The binder in this run covers a patch of the ribonuclease P protein component from Rhodospirillaceae, where a helix lies beside a few strands and loops rich in arginine and lysine. All structures and binding outcomes here are predictions, with no laboratory measurement behind them.

Target sequence: MGSCPSAPPENAPRRDGESQQDDPGHPLSPGPLSGTESQGPSPGSHKDRSALAVGRLKQRADFLRVAGKRCKWAAPGLVLQAAVQPAPRAGRHPALPLPPPIRVGFTTSKKVGNAVERNRARRRLRAAVDLVIATEAKGGHDYVVIGRAATLGRPFDLLVADLRAALKRLGMRR

Starting design, a 77-residue minibinder: PLGGYSEEEYERAWNLYYDILYDLFILFIFDEEFTEEKMEEVLRELRRRLREKGVPERIVERQIRYARRFLRGMIPQ

This is the structural model for those sequences.
């Protein structure tokens, strides 16, 4: 049930909620999350994951849509939000390319600092995402990575660990 | 017509809505606990900025109703 299962709260004020499936209101959602899951052969082991295409989330409406799903986890160096990508609309022109299976947006909280500091935080978060998301995050989802005050001073390896932990906490690890 | 507005006029109004609400919510209040008092403050400022940008009043009123539903869902229970 819920769009994003919450792990027991660690650094976020979330309660353990119910989790489940709603296709077509059916609770066994572990199958396809955003529609059809290809049944092609898996990589040699479940730990050998093919990289998925990663695009950028740029539109303000998309950032607000993701925030509105209330699926987020606050790690020491970043906040991660996640949402299932919207289904293609019936009026979508068939010649248009489908969106990438993963899109990532970057933003910063006001508390990071001035514009120079916020841009630096965004660059650090992008670098962490470049190492992790394509191979480790669920497809069919949009993600927003939010810089926090600690993003600037936190060792980069710990930012990467934060991102991995947040993906796990949101149930978005592959 | 879109309630008497051109497609360009309607699209401009909603692009402004998303830009302004993003600034007020994502960048400004995201780090604080969100309350009904804060929601009303955000809605008041959203309305003011939309009017300042020339968004027609009927669209502003619809945008405020939409924003209220969205923001109310963000208040912890």
């Amino acid at each position: 049930m819920g769009s994003c299962p919450s792990a027991p709260p660690e650094n976020a004020p979330r309660r353990d909620g119910e989790s489940q499936q709603d296709d077509p209101g059916h609770p066994l959602s572990p199958g396809p999350l955003s529609g059809t899951e290809s049944q092609g052969p898996s990589p040699g082991s479940h730990k050998d994951r093919s990289a998925l295409a990663v695009g950028r989330l740029k539109q303000r409406a998309d950032f607000l849509r993701v925030a509105g799903k209330r699926c987020k986890w606050a790690a020491p160096g970043l906040v991660l939000q996640a949402a299932v990508q919207p289904a293609p609309r019936a009026g979508r022109h068939p010649a248009l390319p489908l969106p990438p299976p993963i899109r990532v947006g970057f933003t910063t909280s006001k508390k990071v600092g001035n514009a120079v500091e916020r841009n630096r935080a965004r660059r650090r978060l992008r670098a962490a995402v470049d190492l992790v998301i394509a191979t480790e995050a669920k497809g069919g989802h949009d993600y927003v990575v939010i810089g926090r005050a600690a993003t600037l001073g936190r060792p980069f390896d710990l930012l990467v660990a934060d991102l991995r932990a947040a993906l796990k906490r949101l149930g978005m690890r592959r | 017509p879109l309630g008497g507005y051109s497609e360009e006029e309607y699209e401009r109004a909603w692009n402004l809505y998303y830009d302004i609400l993003y600034d007020l919510f994502i960048l400004f209040i995201f780090d604080e606990e969100f309350t009904e008092e804060k929601m009303e403050e955000v809605l008041r400022e959203l309305r003011r900025r939309l009017r300042e940008k020339g968004v027609p009043e009927r669209i502003v009123e619809r945008q405020i109703r939409y924003a209220r539903r969205f923001l109310r869902g963000m208040i912890p229970q």

Each round mutates the binder and compares the variant with the running best.

## Round 1: Phe30

What does Phe30Ile do to the starting design?

Result: The variant ranks higher and becomes the running best. In this binder loop, phenylalanine rests against the target's Ile146. Isoleucine keeps that contact and adds Val79 and Ser109 as the binder shifts, suggesting that a compact, branched side chain fits here better.

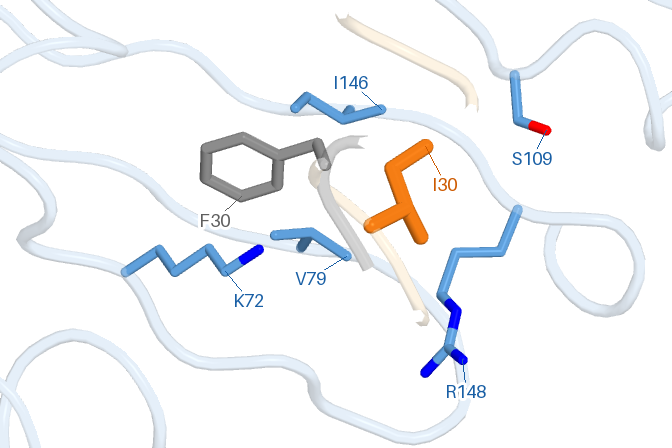
Phe30Ile near the target's Val79, Ser109 and Ile146, with the old side chain gray, the new one orange and target residues blue. Throughout, dashed lines are the polar contacts of just the one model drawn; the text goes by what most predictions agree on, which may be fewer bonds.

## Round 2: Tyr18 and Gly73

How do Tyr18Trp and Gly73Asp fare together?

Result: Predicted binding is much weaker, and both are dropped. Tyr18, in the binder's first helix, lies against the target's Ala61 and Leu64, while Gly73, in the third, hydrogen-bonds through its backbone to the target's Arg70. The variant has no reliable placement; added bulk at either site could be responsible.

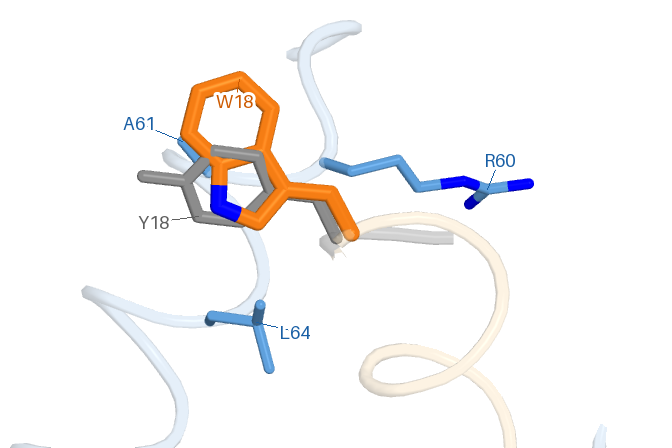
Tyr18Trp beside the target's Arg60, Ala61 and Leu64.

## Round 3: Tyr18 and Ile26

What about Tyr18Glu with Ile26Met?

Result: The pair ranks far lower and is discarded, with no dependable bound structure. Glutamate replaces the ring over the target's Ala61 and Leu64, and flexible methionine replaces an isoleucine that grazes target residues Thr107 to Ser109. Their effects cannot be separated.

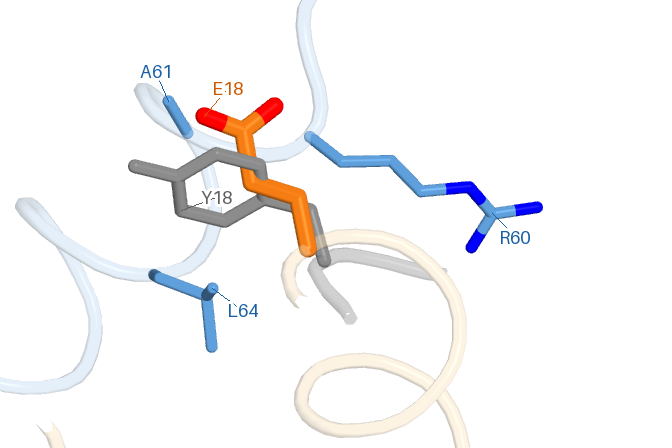
Tyr18Glu with the target's Arg60, Ala61 and Leu64.

## Round 4: Phe25

How does Phe25Lys affect the design?

Result: It is predicted to weaken binding greatly, so Phe25 stays. This first-helix ring only brushes the target's Leu64 and Ala67, yet with lysine the binder's position becomes uncertain. A positive charge may be unwelcome beside a nonpolar patch on such a basic surface.

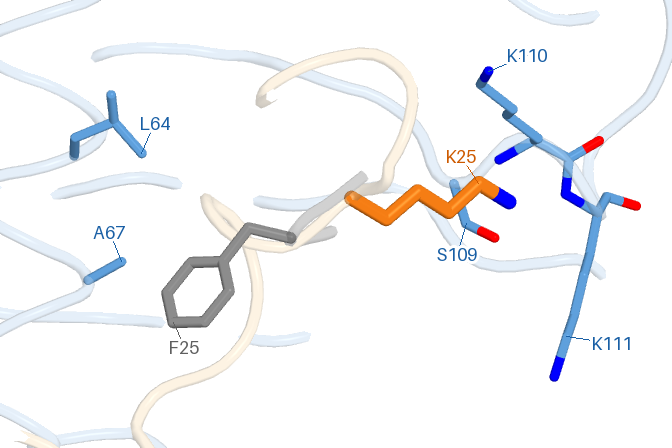
Phe25Lys near the target's Leu64, Ala67 and Lys110.

## Round 5: Tyr18

What happens with Tyr18Asp alone?

Result: The predicted effect is strongly negative, and the mutation is set aside. No convincing complex emerges. In this version of the binder, the tyrosine's cover of the target's Ala61 and Leu64 seems hard to give up.

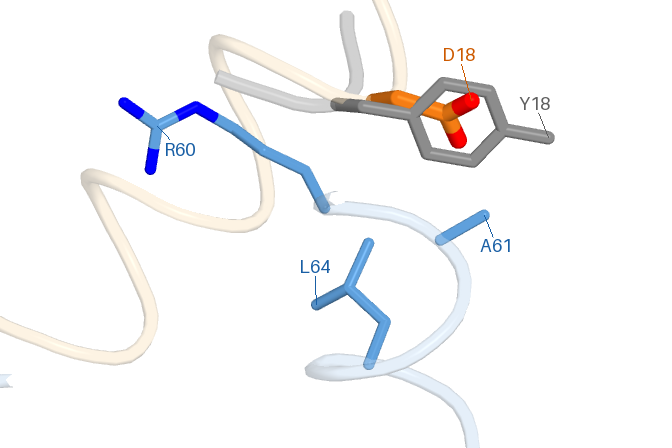
Tyr18Asp next to the target's Arg60, Ala61 and Leu64.

## Round 6: Tyr22, Asp31 and Pro76

Where do Tyr22Lys, Asp31Asn and Pro76Ile leave the design?

Result: It ranks much lower, and none is kept. The binder's Tyr22 nestles against the target's Arg60, Phe63 and Leu64 and hydrogen-bonds to Thr107. Asp31 forms a salt bridge with the target's Lys111, and Pro76 just skims its Arg70. Losing the ring or the acid could explain why the variant finds no clear placement.

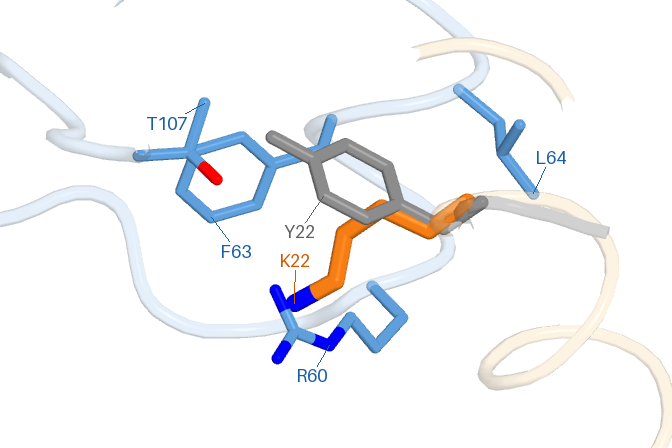
Tyr22Lys among the target's Arg60, Phe63, Leu64 and Thr107.

## Round 7: Ile29 and Met74

What follows from Ile29Arg plus Met74Leu?

Result: Predicted binding is far weaker, leaving the running best unchanged. Ile29 makes a backbone hydrogen bond to the target's Lys72, and Met74 leans on its Ala67 and Arg70. The variant's pose is uncertain; arginine might repel the lysine, or branched leucine might fit poorly.

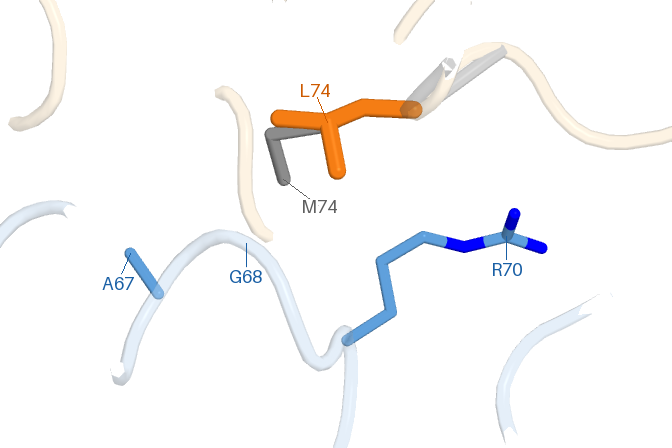
Met74Leu by the target's Ala67, Gly68 and Arg70.

## Round 8: Ile30 and Phe70

What is the effect of Ile30Val and Phe70Val?

Result: Together they are predicted to weaken binding sharply, and neither stays. Ile30 contacts the target's Val79, Ser109 and Ile146, while Phe70, in the binder's third helix, covers the target's Leu64 and Gly68. Shrinking both may leave too little nonpolar contact for a well-defined complex.

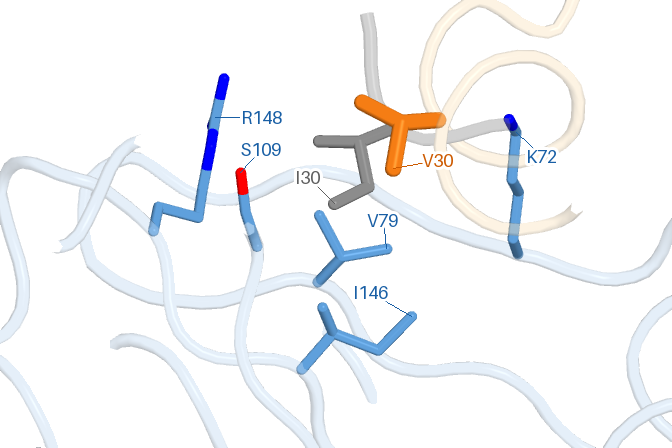
Ile30Val near the target's Val79, Ser109 and Ile146.

## Round 9: Asp23

How does Asp23Phe compare?

Result: It ranks far lower and is discarded. Asp23, in the binder's first helix, has no lasting contact with the target, so contacts do not explain why the variant cannot be placed reliably.

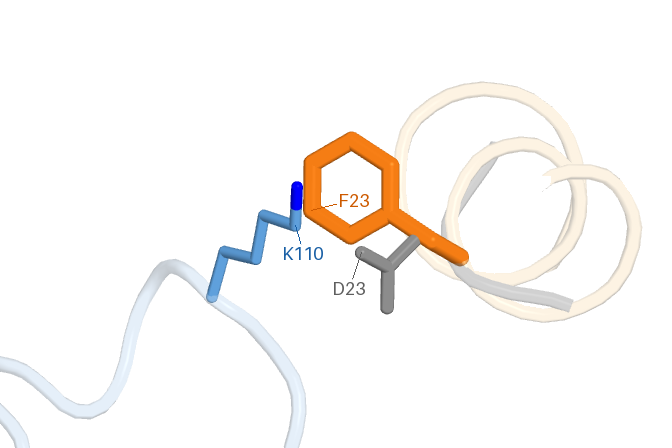
Asp23Phe and the target's Lys110.

## Round 10: Tyr18, Phe25 and Arg62

What do Tyr18Asp, Phe25Tyr and Arg62Tyr do in combination?

Result: Predicted binding is much stronger, and all three enter the running best. The binder shifts, and Asp18 touches the target's Arg60 as well as Ala61 and Leu64. Tyr25 settles against the target's Ala67 and hydrogen-bonds to Gln81, a bond phenylalanine has no hydroxyl to make. Tyr62 meets the target's Pro13, where arginine had no steady partner. The binder's Ile30 loses touch with the target's Ser109.

Tyr18Asp alone ranked far lower, so its effect depends on its company. The new tyrosines may support a pose that accommodates it, though neither is tested separately.

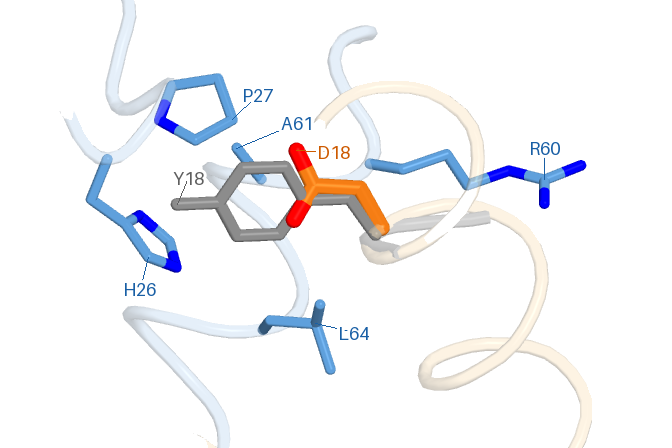
Tyr18Asp with the target's Arg60, Ala61 and Leu64.

## Round 11: Tyr10, Leu21 and Arg69

How does the set Tyr10Arg, Leu21Lys and Arg69Thr perform?

Result: The predicted effect is heavily negative, with no trustworthy pose, and the set is dropped. Tyr10 only grazes the target's Pro24 and Gly25, and Arg69 has no steady partner. Leu21 sits against the target's Leu64, making a charge there a plausible but unproven cause.

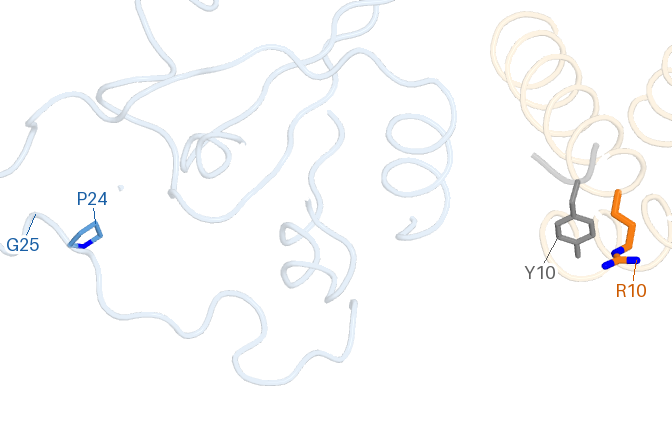
Tyr10Arg near the target's Pro24 and Gly25.

## Round 12: Phe70 and Met74

What comes of Phe70Ala with Met74Gly?

Result: The variant ranks much lower and is not kept. These mutations strip away side chains that cover the target's Leu64, Ala67, Gly68 and Arg70, and glycine may also loosen the binder's third helix. Either could account for the poorly defined complex.

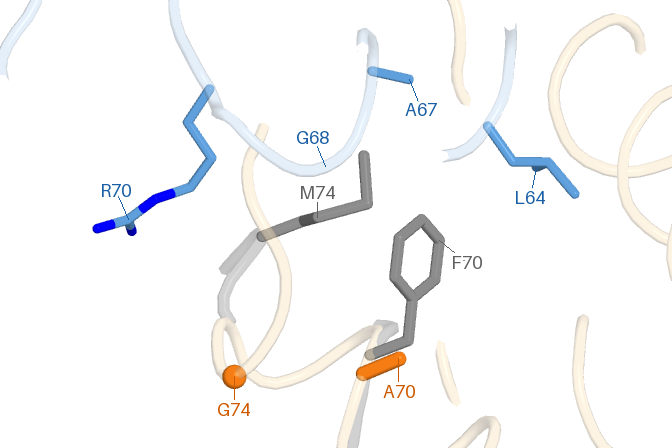
Phe70Ala and Met74Gly opposite the target's Leu64, Ala67, Gly68 and Arg70.

## Round 13: Asp19 and Asp31

What changes with Asp19Ala and Asp31Glu?

Result: The pair is predicted to strengthen binding and is carried forward. Alanine gives up a salt bridge to the target's Arg60, while the longer acid at position 31 switches from the target's Lys111 to Arg148. Elsewhere, the binder's Asp18 gains a salt bridge to the target's Arg15, and its Tyr10 and Tyr62 meet the target's Asp16. The gain may reflect this wider rearrangement.

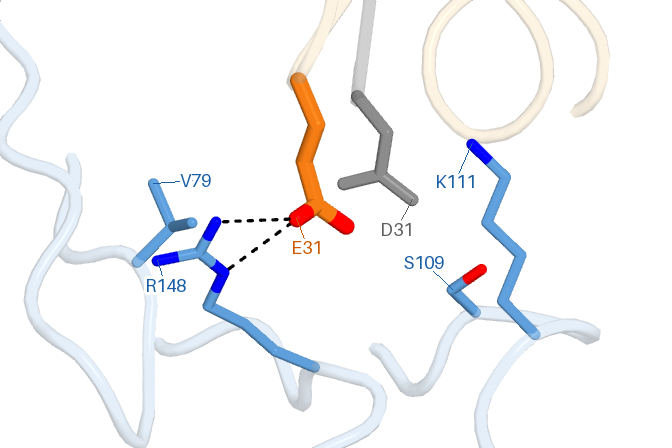
Asp31Glu with the target's Lys111 and Arg148.

## Round 14: Tyr10 and Ile26

How do Tyr10Ser and Ile26Leu affect the ranking?

Result: The design ranks higher and becomes the running best. Leucine touches the same target residues as isoleucine: Thr107, Ser109 and Ile146. The binder's positions 10 and 62 lose contact with the target's Asp16, and its Tyr22 loses the hydrogen bond to the target's Thr107. These contacts do not explain the gain, though leucine generally suits a helix better.

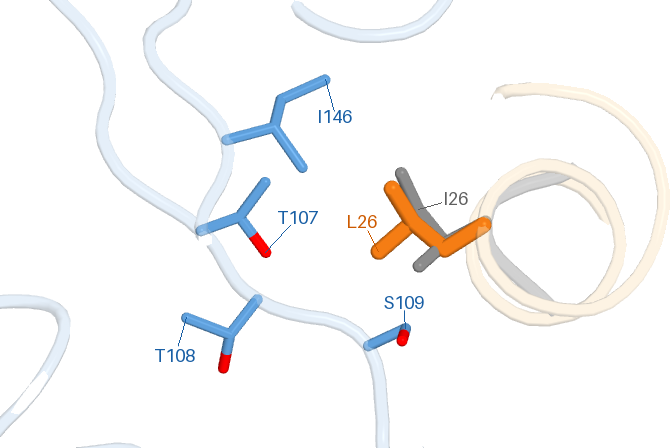
Ile26Leu against the target's Thr107, Ser109 and Ile146.

## Round 15: Glu31

What does Glu31Lys do?

Result: Predicted binding is far weaker, so Glu31 remains. The charge reversal removes the salt bridge to the target's Arg148, and the pose becomes unreliable. Repulsion from this basic region is a likely reason.

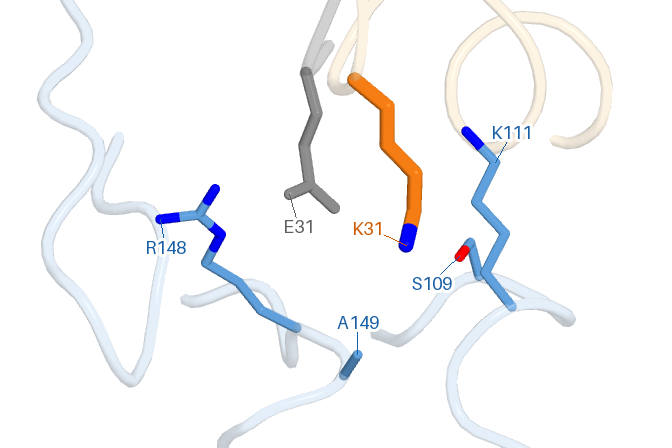
Glu31Lys near the target's Lys111 and Arg148.

## What this target wants

The overall best comes from round 14. It ranks far higher than the start and has a confidently predicted interface, carrying Tyr10Ser, Tyr18Asp, Asp19Ala, Phe25Tyr, Ile26Leu, Phe30Ile, Asp31Glu and Arg62Tyr.

Final design: PLGGYSEEESERAWNLYDAILYDLYLLFIIEEEFTEEKMEEVLRELRRRLREKGVPERIVEYQIRYARRFLRGMIPQ

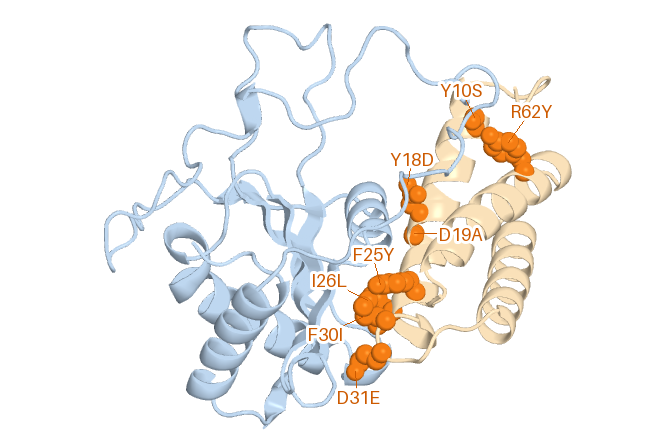
The final complex, with the target pale blue, the binder pale orange and side chains that differ from the start as orange spheres.

The predictions favor nonpolar and aromatic cover for the target's helix around Phe63, Leu64 and Ala67, supplied by the binder's Leu21, Tyr22, Phe70 and Met74. The binder's Tyr25 adds a hydrogen bond to the target's Gln81. On the target's strands, around Val79, Thr107 and Ile146, they favor branched hydrophobic side chains such as the binder's Leu26 and Ile30.

Around the edges, the modelled interface pairs acids with target bases: Glu31 with Arg148, Glu32 with Lys111 and Asp18 with Arg15. Asp18, however, is favored only alongside Tyr25 and Tyr62.

The predictions argue against lysine at binder positions 25 and 31 and phenylalanine at 23. With less certainty, since those mutations came in groups, they also disfavor lysine at 21 or 22 and smaller side chains at 70 and 74.